Changing a minibinder against a RuvABC endonuclease subunit

The starting design is a helical minibinder of 64 residues that rests its first two helices against the endonuclease subunit of the Holliday junction resolvasome RuvABC from Alphaproteobacteria. All structures and binding outcomes here are computed predictions, not laboratory observations.

Target sequence: MSLARRPHPSIEQQTGKEPPMAHASLTPSPAITPAGGTPVLLALDLGTTTGWALRAADGLITSGTVSFRPSRYDGGGMRYVRFRAWLERLATDAGPIGAIHFEEVRRHVGTDAAHVFGGLLATLTAWAETAGVPYQGVPVGTIKRHATDKGNAPKEAMIAAARARGFSPADDNEADAIAILFWAIETAGGVA

Starting binder sequence: REEKFRESARENIEHVKKHGNPKEAIKRLDFFFFSLYGEEDDSEEKKKMEKELEEAKKEIRALE

In silico complex, binder last:
Amino acid sequence: MSLARRPHPSIEQQTGKEPPMAHASLTPSPAITPAGGTPVLLALDLGTTTGWALRAADGLITSGTVSFRPSRYDGGGMRYVRFRAWLERLATDAGPIGAIHFEEVRRHVGTDAAHVFGGLLATLTAWAETAGVPYQGVPVGTIKRHATDKGNAPKEAMIAAARARGFSPADDNEADAIAILFWAIETAGGVA
Amino acid sequence: REEKFRESARENIEHVKKHGNPKEAIKRLDFFFFSLYGEEDDSEEKKKMEKELEEAKKEIRALE
Repeated sequence: MSLARRPHPSIEQQTGKEPPMAHASLTPSPAITPAGGTPVLLALDLGTTTGWALRAADGLITSGTVSFRPSRYDGGGMRYVRFRAWLERLATDAGPIGAIHFEEVRRHVGTDAAHVFGGLLATLTAWAETAGVPYQGVPVGTIKRHATDKGNAPKEAMIAAARARGFSPADDNEADAIAILFWAIETAGGVA
Repeated sequence: REEKFRESARENIEHVKKHGNPKEAIKRLDFFFFSLYGEEDDSEEKKKMEKELEEAKKEIRALE
């Protein structure tokens, strides 16, 4: 039934000198720049309500939130189907995405939240690999420190920081996504 | 949601006035609307805002 390809059982590389890779497999390739424009950058605060912020090829920055909450009769995988469809729609409408940045979350309030975050992240990174889009996780403390000078800033401070940049975030999810985007623009080498 | 959409529409219209690219602005606005309301929303709010979406797109096309 499954169409999954099984790779040949791995032959261990005989270079066991390399240290174990503890890095997130989420370190992206360099951003892809569209011809005649700036790279399209997407920032995501992953969750059932996902915050997003986008710098388009013409330089306009937009942001918002989107819900992937399944309906009562949806199977559990429908949130990921909808997230993937959303990514596809964004790539169609904004043009090729040059890089995706997302907030790394290492602790969750419970097992369900961890599973949802992991599923959204797996959906994102699988899509990005297929689409040839670089992606990078950014630690929460790094984002908050950049936005507010406090690595543990509360949501009100994150919202205020977004407003100081001229945005009107609807909630902390959107504010966090805006902060991720500006971190990417101002520190990770997005084109200014 | 309504206020957020109207803000986005105003920003897109102003961006087209300054920098052009009406086709891209229409795509951004359609995407923004899709993100706010989705395909399965059948509320009266969505129906009202669909009219505002079409009006904004018409204004953007007039700037070509």

On the binder's second helix, F31 lies against target W52, W86, R89, L90 and D93. Binder F32 meets target W52, F34 covers target W86 and R89, and S35 hydrogen-bonds to target W86. Earlier in this helix, K27 touches target D93, while R28 forms a salt bridge with target D58 and leans on target L60.

On the first helix, K4 pairs with target E174, K4 and E7 both hydrogen-bond to target S168, and H15 rests on target L60. In a binder loop, E40 pairs with target R82. Each variant changes the binder of the current lead, the best design so far, and is compared with it.

1. Problem: Before I order F34I, does it hurt binding? Solution: Yes, predicted binding suffers. On the second helix, F34 covers target W86 and R89, whereas isoleucine only grazes R89. The binder shifts, and its H15 gains a hydrogen bond to target D58. The shorter, branched side chain probably cannot replace the ring's broad face. F34 stays.

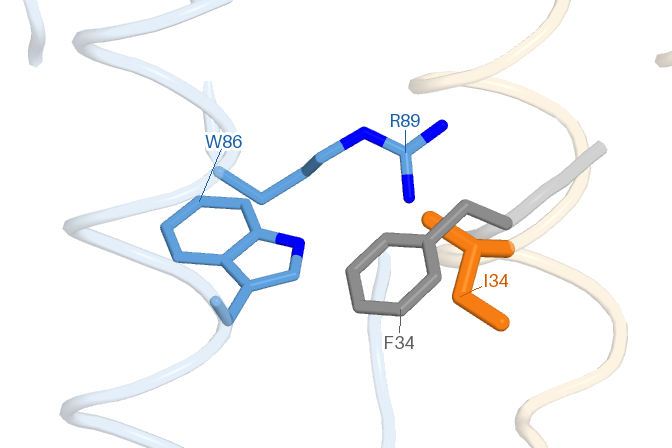
F34I beside target W86 and R89, with the old side chain gray, the new one orange and target residues blue. Dashes in these pictures mark polar contacts in a single prediction; a bond that most other predictions lack is treated as absent in the text.

2. Problem: What happens to binding if we go with K27L? Solution: Very little, according to the prediction. Leucine rests on target D93 from the second helix as lysine does, and binder H15 gains a hydrogen bond to target D58. A positive charge seems unnecessary here, but the change is not kept.

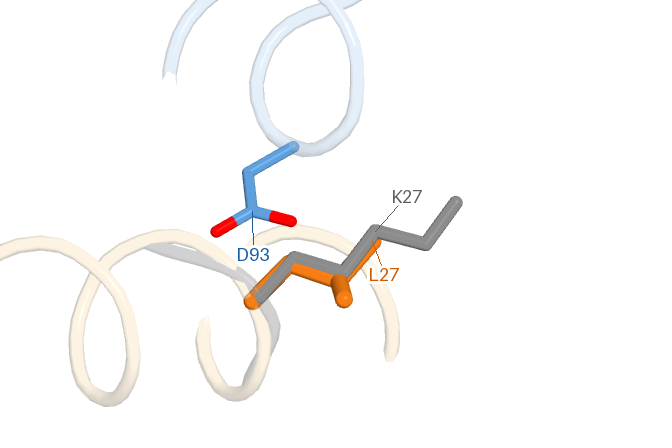
K27L beside target D93.

3. Problem: Does K4R reduce binding to the target? Solution: No, it greatly increases predicted binding. This first-helix position keeps its salt bridge with target E174, while its hydrogen bond moves from the backbone of target S168 to that of S63. Arginine's longer reach and extra hydrogen-bond donors may serve both partners more comfortably. This variant becomes the current lead.

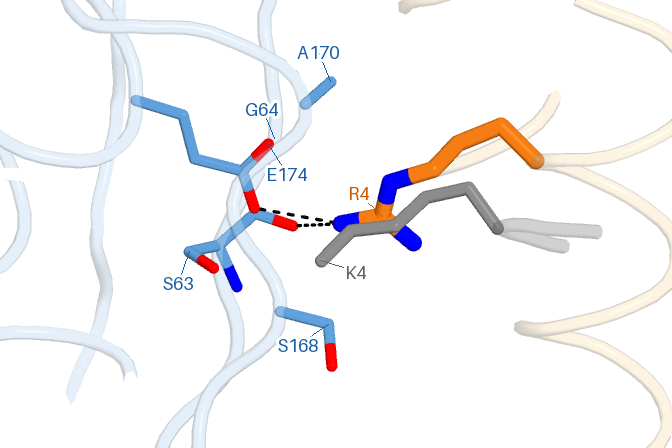
K4R with target S63, G64, S168, A170 and E174.

4. Problem: Before E11I, N21F and E24V go on the order sheet, do they hurt binding? Solution: No, they are predicted to help. None of the old residues has a steady target contact. In a shifted pose, first-helix I11 meets target L60, loop residue F21 meets target A35, G36 and D58, and second-helix V24 also touches D58. Binder H15 now rests on D58 and hydrogen-bonds to it. Added nonpolar contact and less negative charge near D58 may both contribute, though no single change can be credited. All three carry forward.

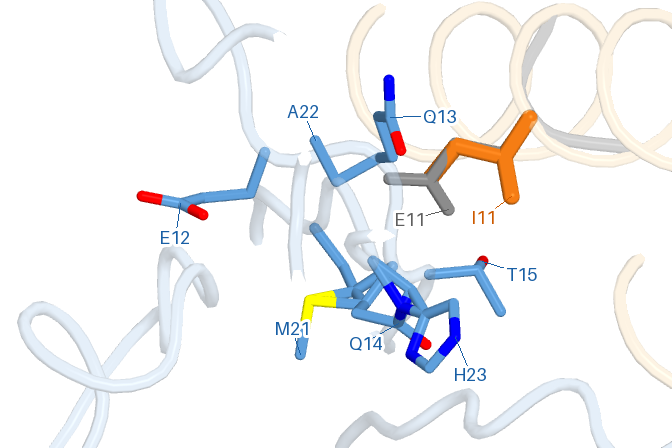
E11I with target E12 to T15 and M21 to H23, the old binder overlaid on the new pose.

5. Problem: What happens to binding with R28A and F34Y? Solution: It is predicted to get much weaker. In the current lead's second helix, R28 engages target D58 and L60, and F34 covers target W86 and R89. The variant cannot be placed reliably, so its contacts are unknown. Alanine cannot form the salt bridge, and tyrosine's hydroxyl may fit poorly, but their effects cannot be separated. Neither is kept.

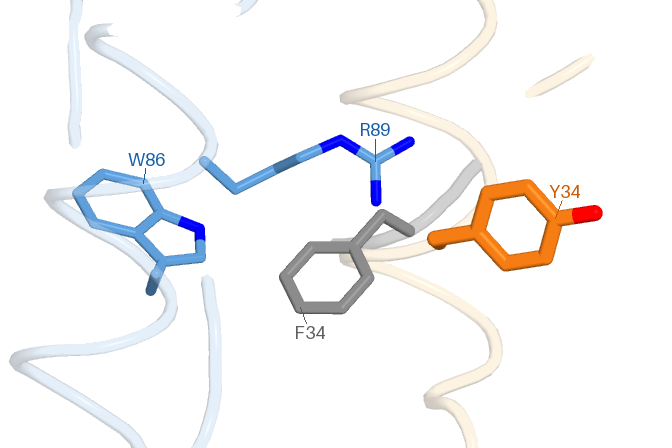
F34Y with target W86 and R89, the variant overlaid on the earlier pose.

6. Problem: Do S8G and I11M reduce binding? Solution: Yes, predicted binding falls sharply. Position 8 has no lasting target contact either way. Further along the first helix, I11 rests on target L60, whereas M11 meets target P28 in a shifted pose. Glycine may loosen the helix, and flexible methionine may suit L60 less well. Both changes are dropped.

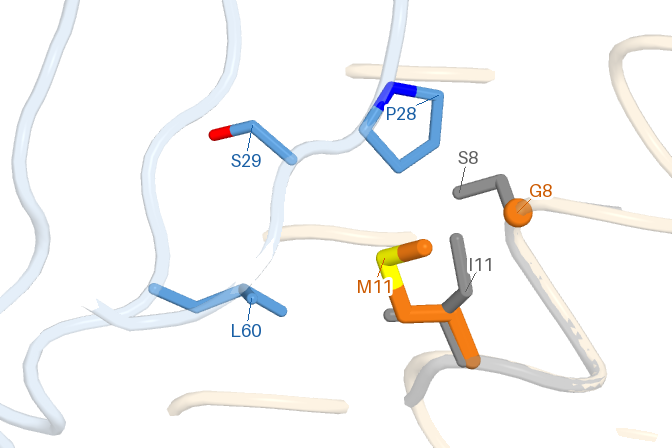
I11M and S8G with target P28, S29 and L60, the old binder overlaid on the new pose.

7. Problem: If I order R4N with L36D, will binding suffer? Solution: Yes, severely in the prediction, and no dependable pose emerges. Short, neutral asparagine cannot reproduce the salt bridge from binder R4 to target E174. Binder L36 has no steady target partner, but aspartate there could destabilize the second helix. Either change may be responsible, and the current lead stands.

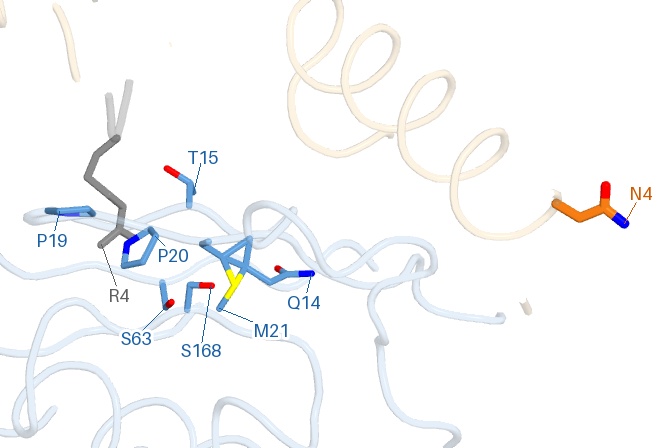
R4N with target residues including S63 and S168, the variant overlaid on the earlier pose.

8. Problem: What happens if we go with E7L, I11K and F34A? Solution: Modelled binding gets far weaker, and the binder's placement is uncertain. Binder E7 has no steady contact in the current lead, but I11 rests on target L60 and F34 on target W86 and R89. Putting a charge at one nonpolar contact and removing the ring from the other are plausible causes. None of the three is kept.

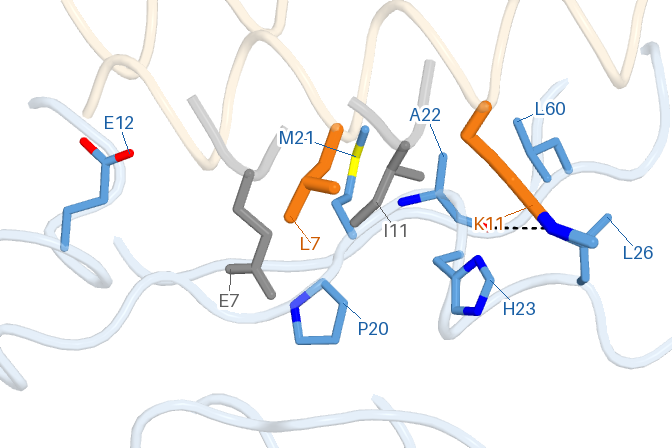
I11K and E7L with target residues including M21, L26 and L60.

9. Problem: Do R4L and E14I reduce binding? Solution: Yes, the predicted loss is large. R4's salt bridge with target E174 disappears, neither new first-helix residue finds a steady partner, and the binder takes a different pose. Since binder E14 has no lasting contact to lose, the missing arginine is the likelier cause, though it is not isolated. The variant is set aside.

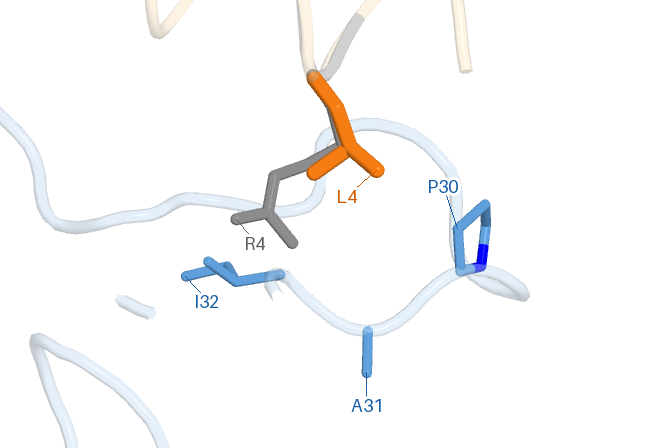
R4L with target P30, A31 and I32, the old binder overlaid on the new pose.

10. Problem: Before I order R28K, F32K and S35V, do they hurt binding? Solution: Yes, predicted binding suffers badly, with no trustworthy pose to inspect. In the current lead, these second-helix residues engage target D58 and L60, W52, and W86, respectively. K28 keeps the charge but alters its geometry, K32 replaces a ring with a charge, and V35 lacks serine's hydrogen-bonding hydroxyl. Any of these could contribute, and all are dropped.

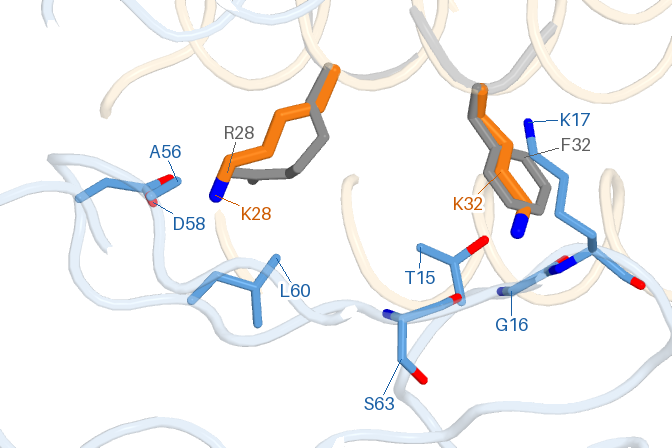
R28K and F32K with target residues including D58, L60 and S63, the variant overlaid on the earlier pose.

11. Problem: What happens to binding with K48E and K58A? Solution: It is predicted to improve. Both positions lie on the binder's third helix, without steady target contact before or after. As the pose shifts, binder E40 regains its salt bridge with target R82, while H15 loses its packing and backbone hydrogen bond with target D58. The contacts give no clear explanation, though a more negative binder might suit the target's interface arginines. Both changes enter the current lead.

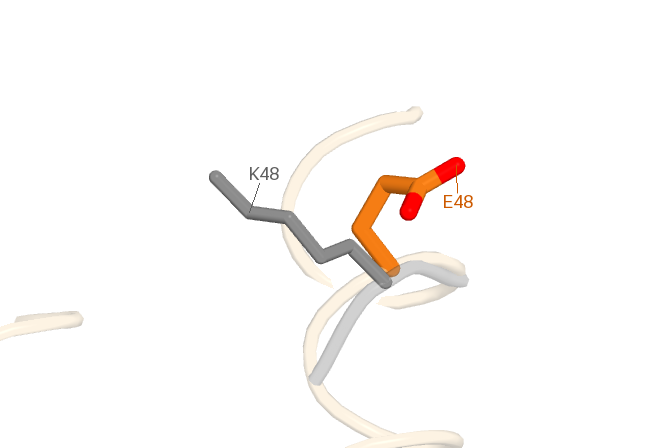
K48E, with no target residue near enough to draw.

12. Problem: Do D30E and E39D reduce binding? Solution: Yes, computed binding drops steeply. On the second helix, D30 only brushes target R89 and D93, but the longer E30 brings its negative charge close to D93. In the shifted pose, loop residue D39 takes over the salt bridge to target R82 from binder E40. Repulsion, a less favorable loop arrangement or both may explain the loss. Neither change is kept.

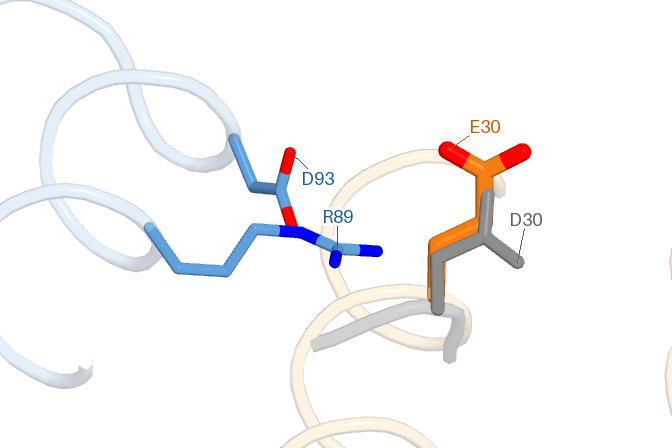
D30E beside target R89 and D93.

13. Problem: Would ordering E7D, R10F and F31H cost us binding? Solution: Yes, a great deal in the prediction, and the variant has no reliable pose. On the first helix, E7 only skims target S168 and R10 has no steady partner. F31, however, nestles among target W52, W86, R89, L90 and D93. Smaller, more polar histidine probably suits that site poorly, although the other changes may contribute. The current lead stays.

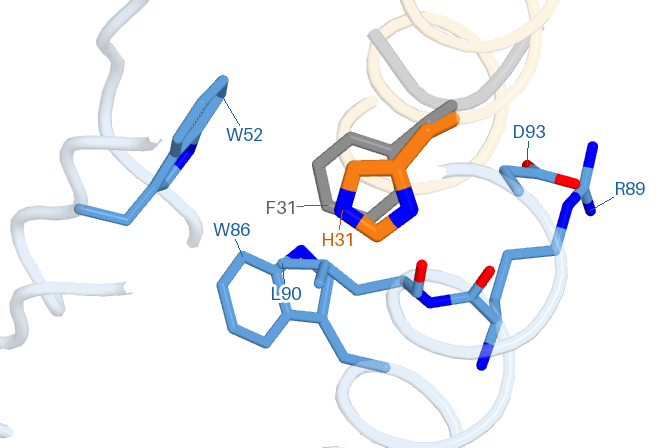
F31H with target W52, W86, R89, L90 and D93, the variant overlaid on the earlier pose.

14. Problem: What happens if we choose F21N and F31M? Solution: Binding is expected to get much weaker. The pose shifts, but loop position 21 still touches target D58. Binder M31 retains target W52, L90 and D93, including the backbone hydrogen bond to D93, yet loses W86 and R89. Methionine may fill the site less completely than a ring, and losing F21 may also matter. Both phenylalanines stay.

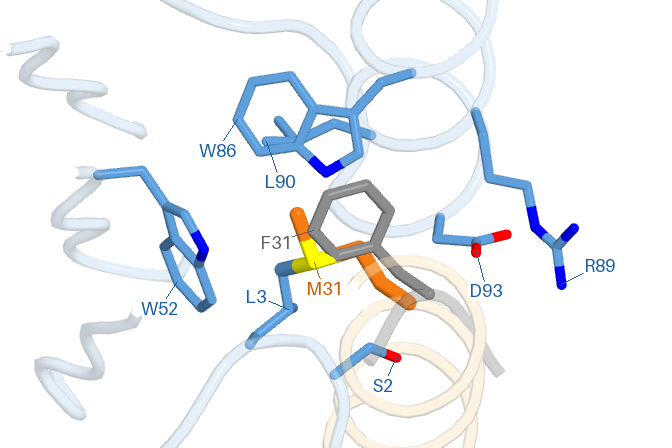
F31M with target residues including W52, W86, R89, L90 and D93.

15. Problem: Does S8Q reduce binding? Solution: No, predicted binding holds about level. Serine has no steady contact from this first-helix position, and glutamine just reaches target T62. Elsewhere, binder H15 gains a hydrogen bond to the backbone of target D58, F32 meets target T62, and S35 hydrogen-bonds to target W52. These additions bring no clear benefit, so S8 stays.

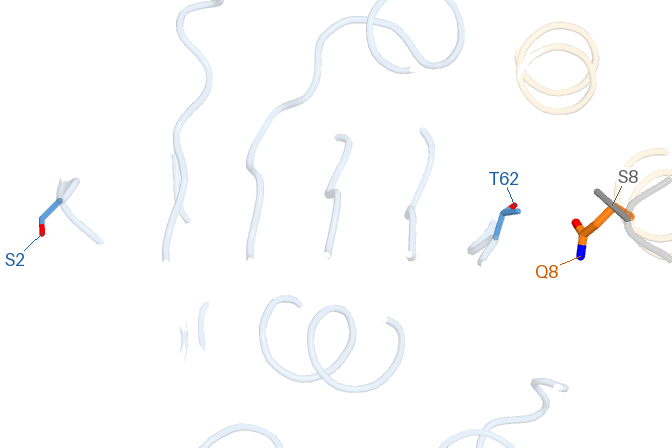
S8Q with target S2 and T62.

16. Problem: Before I put E7H on the order sheet, does it hurt binding? Solution: Yes, modelled binding suffers. First-helix E7 lightly touches target S168, while histidine finds no steady partner and the pose shifts. So faint a contact hardly explains the result, though the lost negative charge may matter. E7 is retained.

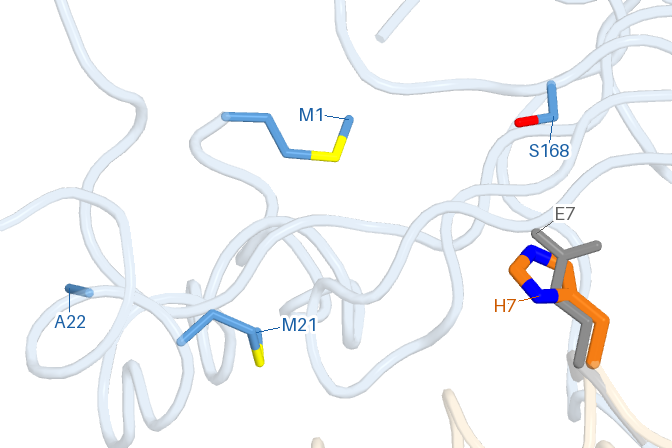
E7H with target M1, M21, A22 and S168.

17. Problem: What happens to binding with F32V? Solution: It is predicted to weaken. On the second helix, F32 lies against target W52, which valine scarcely reaches. The smaller side chain probably gives up useful contact between aromatic rings, and the change is dropped.

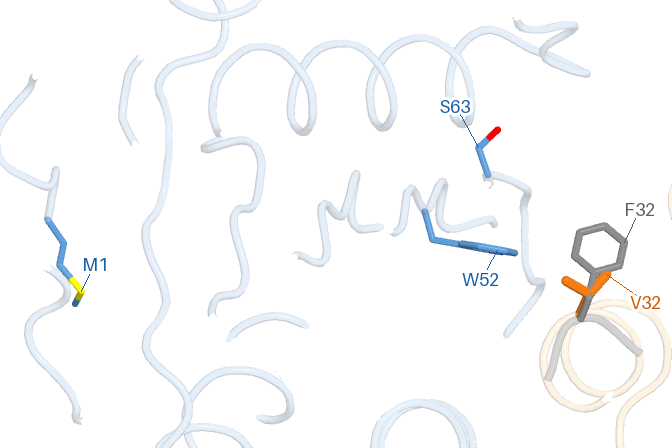
F32V with target M1, W52 and S63.

The best design overall is variant 11, which carries K4R, E11I, N21F, E24V, K48E and K58A. It is predicted to bind far better than the starting design, with a confidently modelled interface.

Final binder sequence: REERFRESARINIEHVKKHGFPKVAIKRLDFFFFSLYGEEDDSEEKKEMEKELEEAKAEIRALE

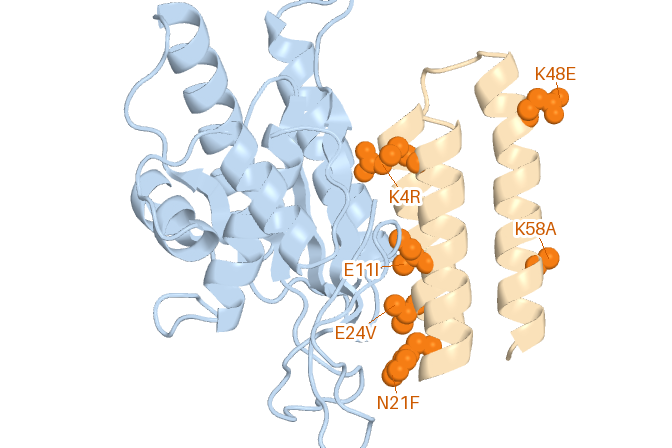
The final complex, with the target pale blue, the binder pale orange and side chains that differ from the start as orange spheres.

The predictions favor an aromatic center on the binder's second helix, with F31, F32 and F34 against the target surface around W52, W86 and R89. Single changes support the rings at 32 and 34, while the case for F31 rests on its contacts and on combined changes. Beside them, binder S35 offers a hydroxyl to target W86.

Around that center, the clearest preference is arginine at binder position 4, facing target E174. The favored design also pairs binder R28 with target D58 and binder E40 with target R82. Its nonpolar I11, F21 and V24, near target L60 and D58, are favored as a group, as are E48 and A58 away from the interface. Position 27 tolerates leucine and position 8 glutamine.

The predictions argue against smaller, branched side chains at binder positions 32 and 34, and against histidine at 7. With less certainty, because the changes come in groups, they also discourage removing the salt bridges, placing polar or charged groups at nonpolar contacts, putting glycine in the first helix and extending a negative charge toward target D93.